# Nanobody designs against a Glaciecola cupredoxin domain-containing protein

Target, a cupredoxin domain-containing protein from Glaciecola sp.: MALLMGAGTVIQRITIEQHLFYPSRIYVPENSPIQLIIHNLDSTPEEFDSFALNREKVIFPNRPTIIYLPKLASGEYGFIGEYHPDTARGSLVVLPQHEYKAQQQSNSLHTQPDKGGEDVNK

Starting nanobody, numbered sequentially along the chain: QVQLVESGGGVVQPGRSLRLSCAASGSISSFHRMGWYRQAPGKQRELVASIKIASGKTNYADSVKGRFTISRDNSKNTMYLQMNSLKPEDTAVYYCYARKWIRGLGIGYDPEIYWGQGTQVTVSS

Computed backbone of the complex, before any changes:
């Protein structure tokens, strides 16, 4: 069945470096539970803060922190790093299932690293 | 739109106190969080203290815990930073910060951030 309840938890990995979230835009499908695994590579703590996600959690250096999220409706859910709000900003972009699948197919064809666009500039 | 104006900076000797004020041009009850950040020459801006406006819950950088106290007075639309036992390493420009969540496109919320112009605090012997 195309509507099987087999959609599992979607895991997305985020790093914090130089007070920036990498990636700064995270794509997930609607109607799947989500785990954001955040590794803080800076030497100082940061705080993931999002009203729309109803989450507020300190991200300590040198260990991963997991943010557990329920199924979400399509939309863009902003978040910031409260310790460095000018730079530590990002969005969780929840896509309808068909758009998510199309985006994943396009990304797999390019085989690009999951870092920000800064790496592609010379 | 909303403006934040700091006051109370100055030059003081180590061990002395200063009280900073941040006056908002509108109601501070519309913000979700306010705070103080500081930037010393050649360094990145860092969090000093923050306060959640609705609950009054505070957060402090480790370097200022026990010495600095953040507070607010909703009726005066003003936030304060009491800085006691000042040290030379507290020398910096201190910025008032306010943030609220606004409805973005679609169903999400985006941060809307406001900064003051800064007030200089210099602690020198």
């Amino acid at each position: 069945m195309a509507l099987l309840m087999g959609a599992g938890t979607v895991i997305q990995r985020i790093t914090i470096e130089q007070h920036l979230f990498y990636p700064s835009r995270i794509y997930v499908p609607e109607n799947s539970p989500i785990q954001l695994i955040i590794h803080n590579l800076d030497s100082t703590p940061e705080e993931f803060d999002s009203f729309a996600l109803n989450r507020e959690k300190v991200i300590f250096p040198n260990r991963p922190t997991i943010i557990y999220l329920p199924k979400l409706a399509s939309g863009e859910y902003g978040f910031i790093g409260e310790y460095h709000p000018d730079t530590a900003r990002g969005s969780l972009v929840v896509l309808p299932q068909h758009e998510y699948k199309a985006q994943q197919q396009s990304n797999s064809l390019h085989t690009q690293p999951d870092k920000g666009g800064e790496d592609v500039n010379k | 739109q909303v403006q934040l104006v700091e006051s109370g900076g100055g030059v003081v000797q180590p061990g002395r106190s200063l009280r900073l004020s941040c006056a908002a041009s509108g109601s501070i009850s519309s913000f979700h969080r306010m705070g103080w950040y500081r930037q010393a020459p050649g360094k990145q801006r860092e969090l000093v203290a923050s306060i959640k406006i609705a609950s009054g819950k505070t957060n402090y950088a480790d370097s200022v815990k026990g010495r600095f106290t953040i507070s607010r007075d909703n009726s005066k639309n003003t936030m304060y930073l009491q800085m006691n036992s000042l040290k030379p390493e507290d020398t910096a420009v201190y910025y008032c910060y306010a943030r609220k969540w606004i409805r973005g496109l679609g169903i999400g919320y985006d941060p809307e951030i406001y900064w003051g112009q800064g007030t200089q605090v210099t602690v020198s012997s």

All structures and binding effects here are computed predictions, not measurements.

## 1. I113->Y

The binder's CDR3 residue I113 rests against target P85. What does tyrosine do here?

Result: The design is predicted to bind more weakly, so the starting nanobody remains the current lead. No reliable pose emerges, leaving the cause unclear.

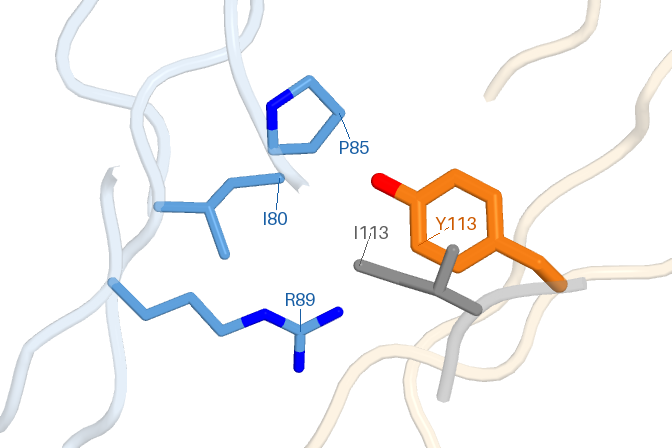
I113->Y, with the old side chain gray, the new one orange and target I80, P85 and R89 blue. Here and below, any dashes link polar atoms that lie close in one sampled model; some don't hold up in repeat predictions, and the text doesn't count them.

## 2. K57->R + L105->R + G106->P

K57 in CDR2 and L105 and G106 in CDR3 make no lasting target contact. What follows from replacing all three?

Result: The modelled interaction gets stronger, and this becomes the current lead. R57 forms a salt bridge with target E56, R105 lies against target E76 and pairs with its charge, and P106 has no steady partner. Engaging these acids probably helps, though no replacement can be credited individually.

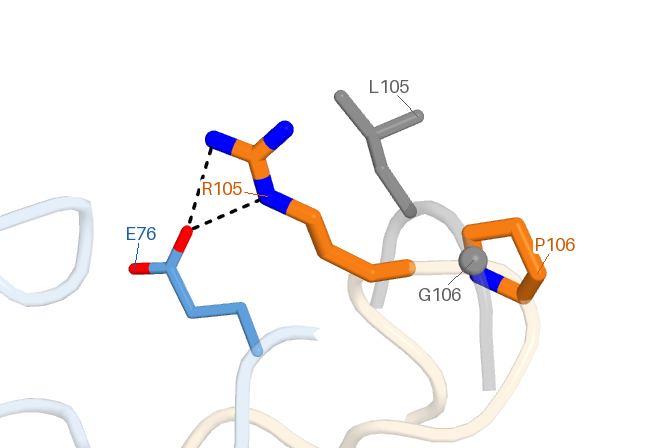
L105->R + G106->P beside target E76.

## 3. A54->G

A54 in CDR2 has no regular partner on the target. Does its methyl group matter?

Result: Predicted binding is about the same, and alanine stays. Glycine also lacks a partner, and the loss of packing between binder Y97 and target E82 has no evident cost.

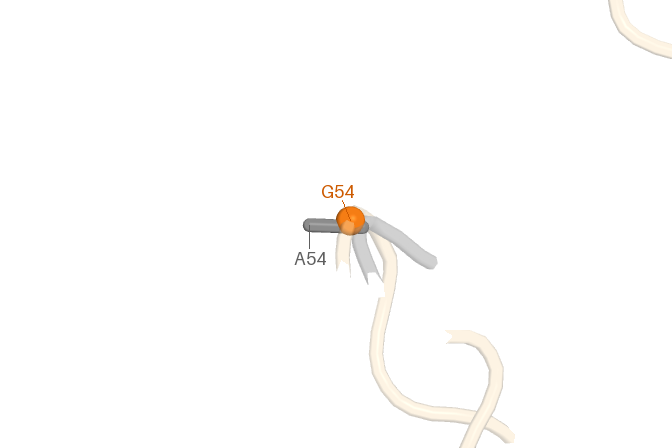
A54->G, with no target residue close enough to draw.

## 4. P111->E

P111 in CDR3 sits against target I80. How does glutamate compare?

Result: It is expected to hurt greatly and is dropped. The pose is too uncertain to read, but a charge beside hydrophobic I80 may be costly, as may losing proline's hold on the loop's shape.

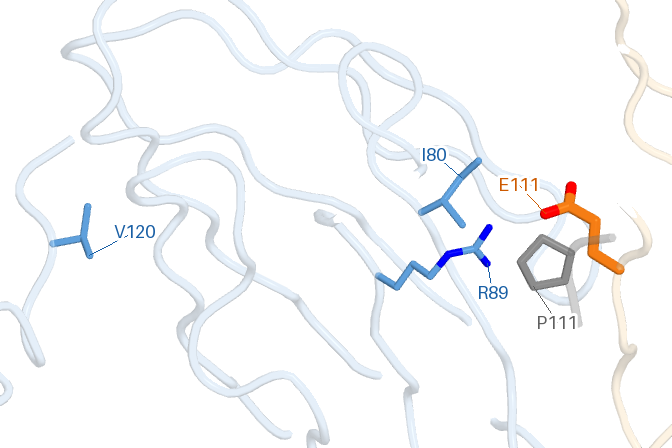
P111->E with target I80, R89 and V120.

## 5. G108->L

G108 in CDR3 only grazes target E76. What happens with leucine?

Result: This design is predicted to bind more tightly and becomes the current lead. L108 makes backbone-to-backbone hydrogen bonds with target E76 and G78 and nestles against Y77. The loop seems to pair with this target strand, with leucine adding a nonpolar surface for the aromatic ring. Binder I107 moves its packing from target Y77 to E76.

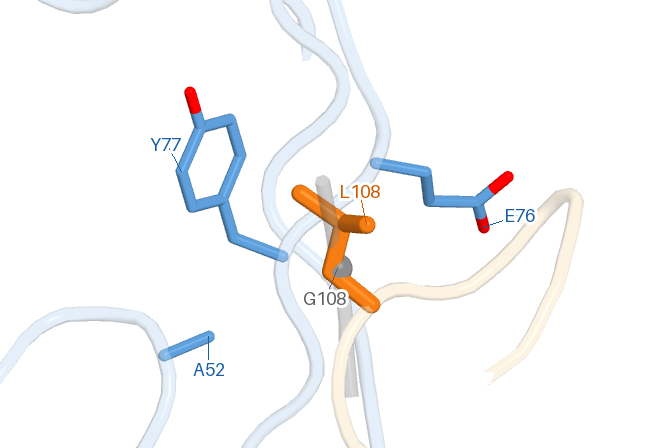
G108->L with target A52, E76 and Y77.

## 6. I102->V + I113->Y

In CDR3, I102 has no stable target contact, while I113 meets target P85. How does shrinking one and enlarging the other fare?

Result: The pair is inferior by the score and is not kept. Y113 still meets P85, but binder Y97 no longer does, and hydrogen bonds from binder Q44 to target H19 and binder W115 to target D86 vanish. The larger ring may crowd its neighbours.

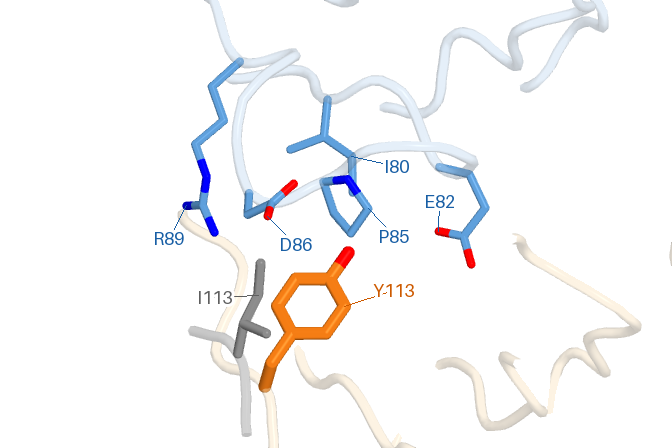
I113->Y with target I80, E82, P85, D86 and R89.

## 7. K100->Q + I113->Y

K100 in CDR3 lacks a steady partner, and I113 touches target P85. What does this pairing do?

Result: The modelled interaction gets much weaker, so the current lead stands. Y113 keeps the P85 contact, but binder Y97 loses it, and binder W115 loses its hydrogen bond and packing with target D86. Disturbing this patch may be responsible, perhaps along with removing a positive charge from a binder facing an acidic site.

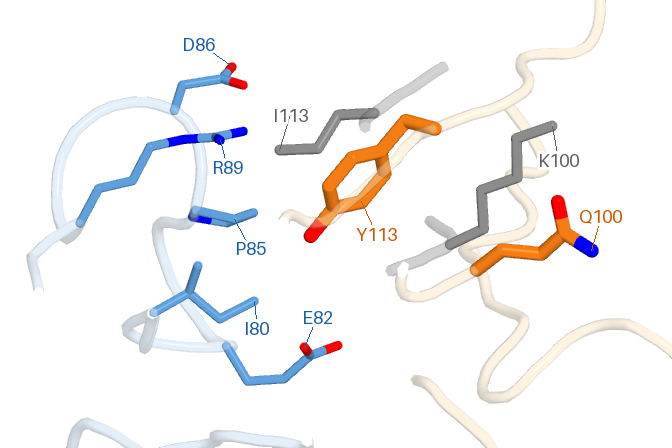
K100->Q + I113->Y with target I80, E82, P85, D86 and R89.

## 8. P106->H

P106 in CDR3 brushes target E76. Does histidine make a difference?

Result: The two are about level by the score, and proline stays. Histidine also just skims E76, suggesting a peripheral position.

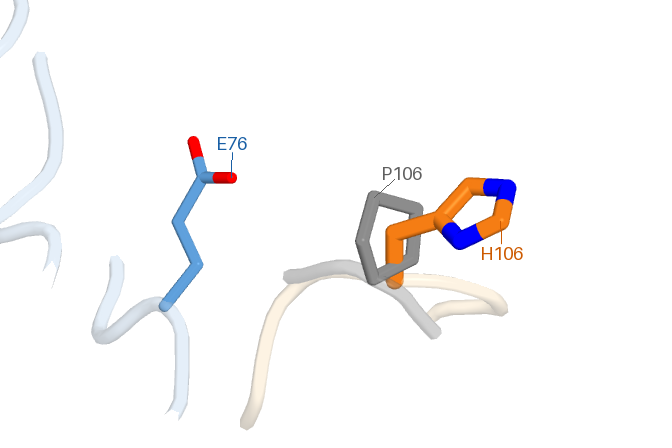
P106->H beside target E76.

## 9. R99->L + E112->V

In CDR3, R99 forms salt bridges with target D49 and E82, while E112 has no lasting contact. What if both turn hydrophobic?

Result: The change is predicted to weaken binding and is discarded. L99 leans on target I80 and binder N59 gains a hydrogen bond to target E47, while binder Y97 leaves target P85. The gains probably fail to repay the lost salt bridges, although E112->V may contribute.

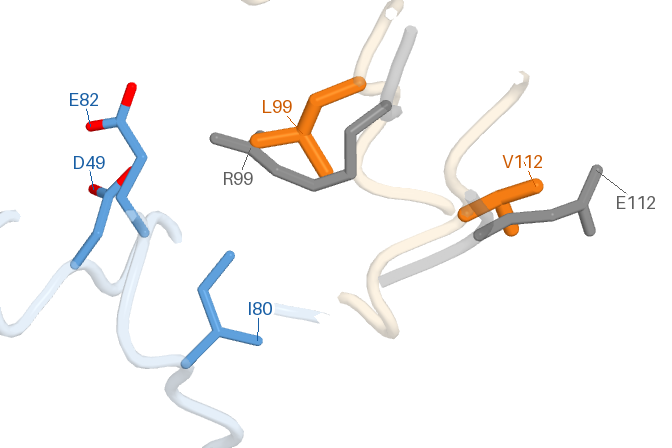
R99->L + E112->V with target D49, I80 and E82.

## 10. S55->T + E112->V + I113->Y

S55 in CDR2 and E112 in CDR3 have no firm target contacts, and I113 lies against target P85. How does this trio fare?

Result: It is expected to hurt and is set aside. The pose shifts, and although Y113 reaches P85, binder Q44, Y97 and W115 lose the same contacts as in design 6. That recurrence suggests the shared tyrosine is involved.

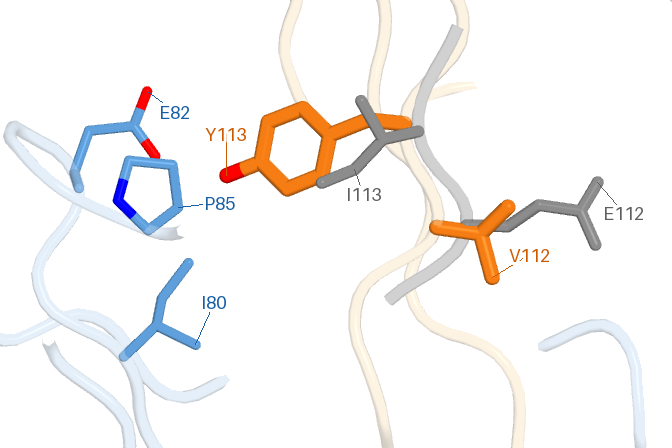
E112->V + I113->Y with target I80, E82 and P85, the old binder overlaid on the new pose.

## 11. R33->A + I113->Y

R33 in CDR1 forms salt bridges with target E47, D49, E56 and E82 and presses against E82. I113 contacts target P85. What comes of replacing both?

Result: The pair is predicted to strengthen binding and becomes the current lead. A33 has no steady contact, and Y113 rests on P85. Binder K52 gains a salt bridge to target E47, binder S50 a hydrogen bond to target E82, and binder L47 a backbone hydrogen bond with target Y83. Binder Q44 loses its bond to target H19, and binder Y97 its contacts with target E82 and P85.

Removing the long arginine may let the binder settle differently, accommodating tyrosine while CDR2 serves the acids. R33->A is not tested alone, so the credit belongs to the pair.

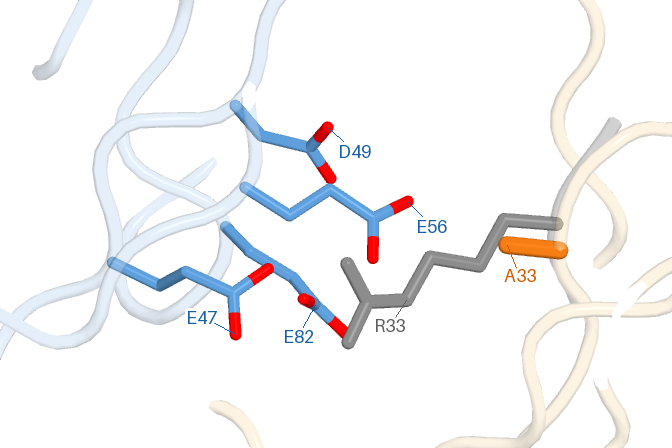
R33->A with target E47, D49, E56 and E82.

## 12. I102->V

I102 in CDR3 makes no persistent target contact. What does valine do by itself?

Result: The modelled interaction is essentially unchanged, and isoleucine stays. Valine finds no partner either, which supports tyrosine as the likelier cause in design 6.

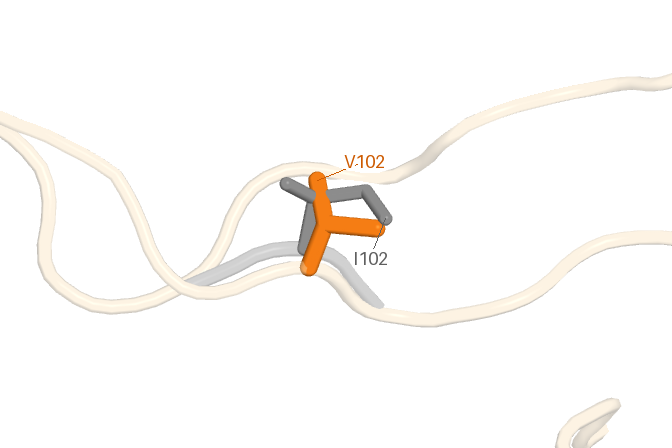
I102->V, with no target residue near enough to show.

## 13. K100->Q + I102->V + D110->A

None of these CDR3 residues steadily touches the target. Does it matter if two lose their charges and the third is trimmed?

Result: Predicted binding holds about level, and the current lead is retained. The new side chains gain no contacts, and removing opposite charges preserves the net charge, which may explain the tolerance.

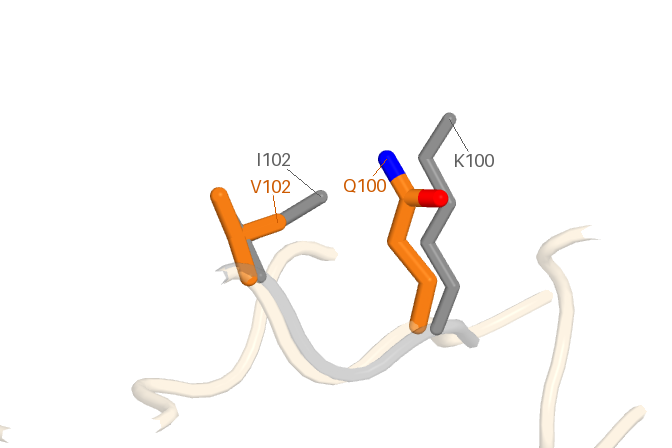
K100->Q + I102->V, with no target residue in range.

## 14. F31->L + K100->Q + E112->V

F31 in CDR1 and K100 and E112 in CDR3 all lack stable target partners. What is the effect of replacing them?

Result: The design is predicted to bind more weakly and is not adopted. The new residues remain unengaged, and binder R99 even regains a salt bridge with target E82, so the contacts do not explain the decline.

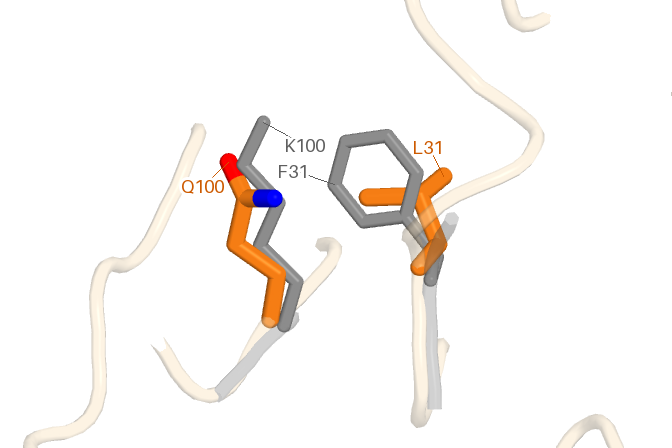
F31->L + K100->Q, with no target residue close enough to appear.

## 15. S55->T + R99->L + K100->Q

Binder R99 now pairs with target D49 and lies along I80, while binder S55 and K100 have no steady contacts. How does this combination compare?

Result: It is far inferior by the score and is rejected. L99 hardly reaches I80 and cannot form the salt bridge. Binder L47 and S50 lose their hydrogen bonds to target Y83 and E82. Binder H32 trades packing against target F51 for a hydrogen bond to D49, and binder Y113 picks up target R89. Losing arginine is the likeliest cause, though it is not isolated.

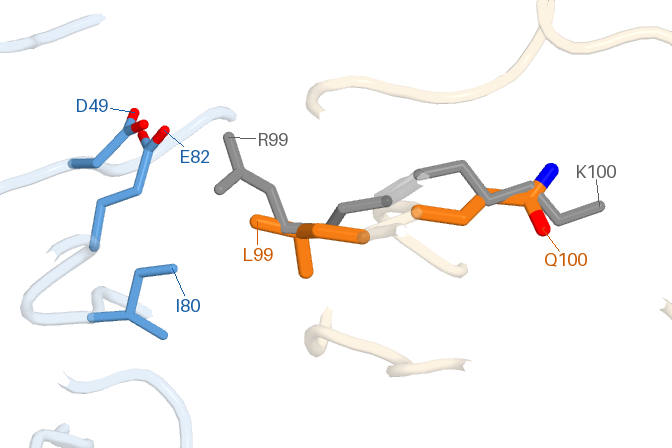
R99->L + K100->Q with target D49, I80 and E82.

## 16. R99->S + P111->T

Binder R99 and P111 both touch target I80, and R99 also bridges to target D49. What do small polar residues do here?

Result: The modelled interaction gets far weaker, and neither replacement is kept. S99 has no lasting contact, and T111 only grazes I80. Hydrogen bonds from binder L47 and N59 to target Y83 and E82 disappear, as does binder K52's packing against target E56. Giving up both the charge pair and the cover over I80 probably loosens the wider interface.

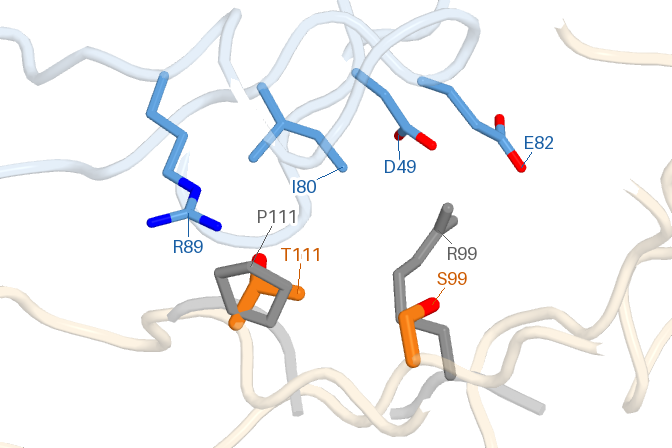
R99->S + P111->T with target D49, I80, E82 and R89.

## What the predictions favor

Design 11 is the best overall, carrying R33->A + K57->R + L105->R + G106->P + G108->L + I113->Y. It is far superior to the start by the score, and its interface is predicted with moderate confidence.

Final sequence: QVQLVESGGGVVQPGRSLRLSCAASGSISSFHAMGWYRQAPGKQRELVASIKIASGRTNYADSVKGRFTISRDNSKNTMYLQMNSLKPEDTAVYYCYARKWIRGRPILYDPEYYWGQGTQVTVSS

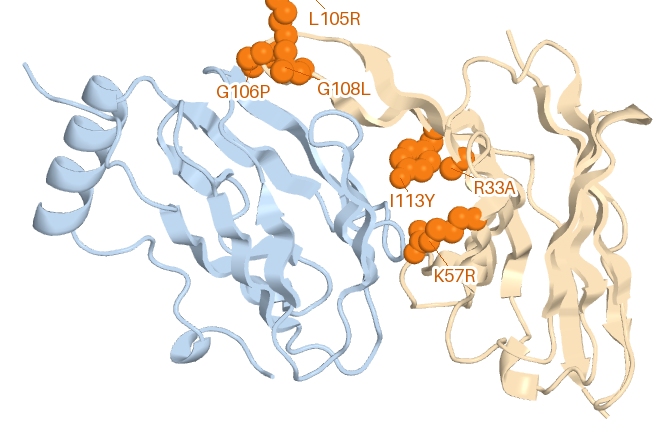
The final complex, with the target pale blue, the binder pale orange and side chains that differ from the start as orange spheres.

The predictions favor positive charges and hydrogen-bond donors facing the target's acidic E47, D49, E56 and E82. Binder K52, R57 and R99 supply the charges, supported by S50 and N59, while framework R45 pairs with target D86.

Around these, they favor nonpolar or aromatic side chains: binder W101 and P111 on target I80, binder H32, W101 and Y109 on target F51, binder L47 on target Y83, and binder Y37 and Y113 on target P85. Leucine at binder position 108, against the target strand at E76 and Y77, is the only replacement predicted to help on its own.

They argue against glutamate at binder position 111, combinations that remove R99, and tyrosine at 113 without R33->A. Every design with E112->V also fares worse, though it is never tested alone. The replacements tried singly at binder positions 54, 102 and 106 make little predicted difference.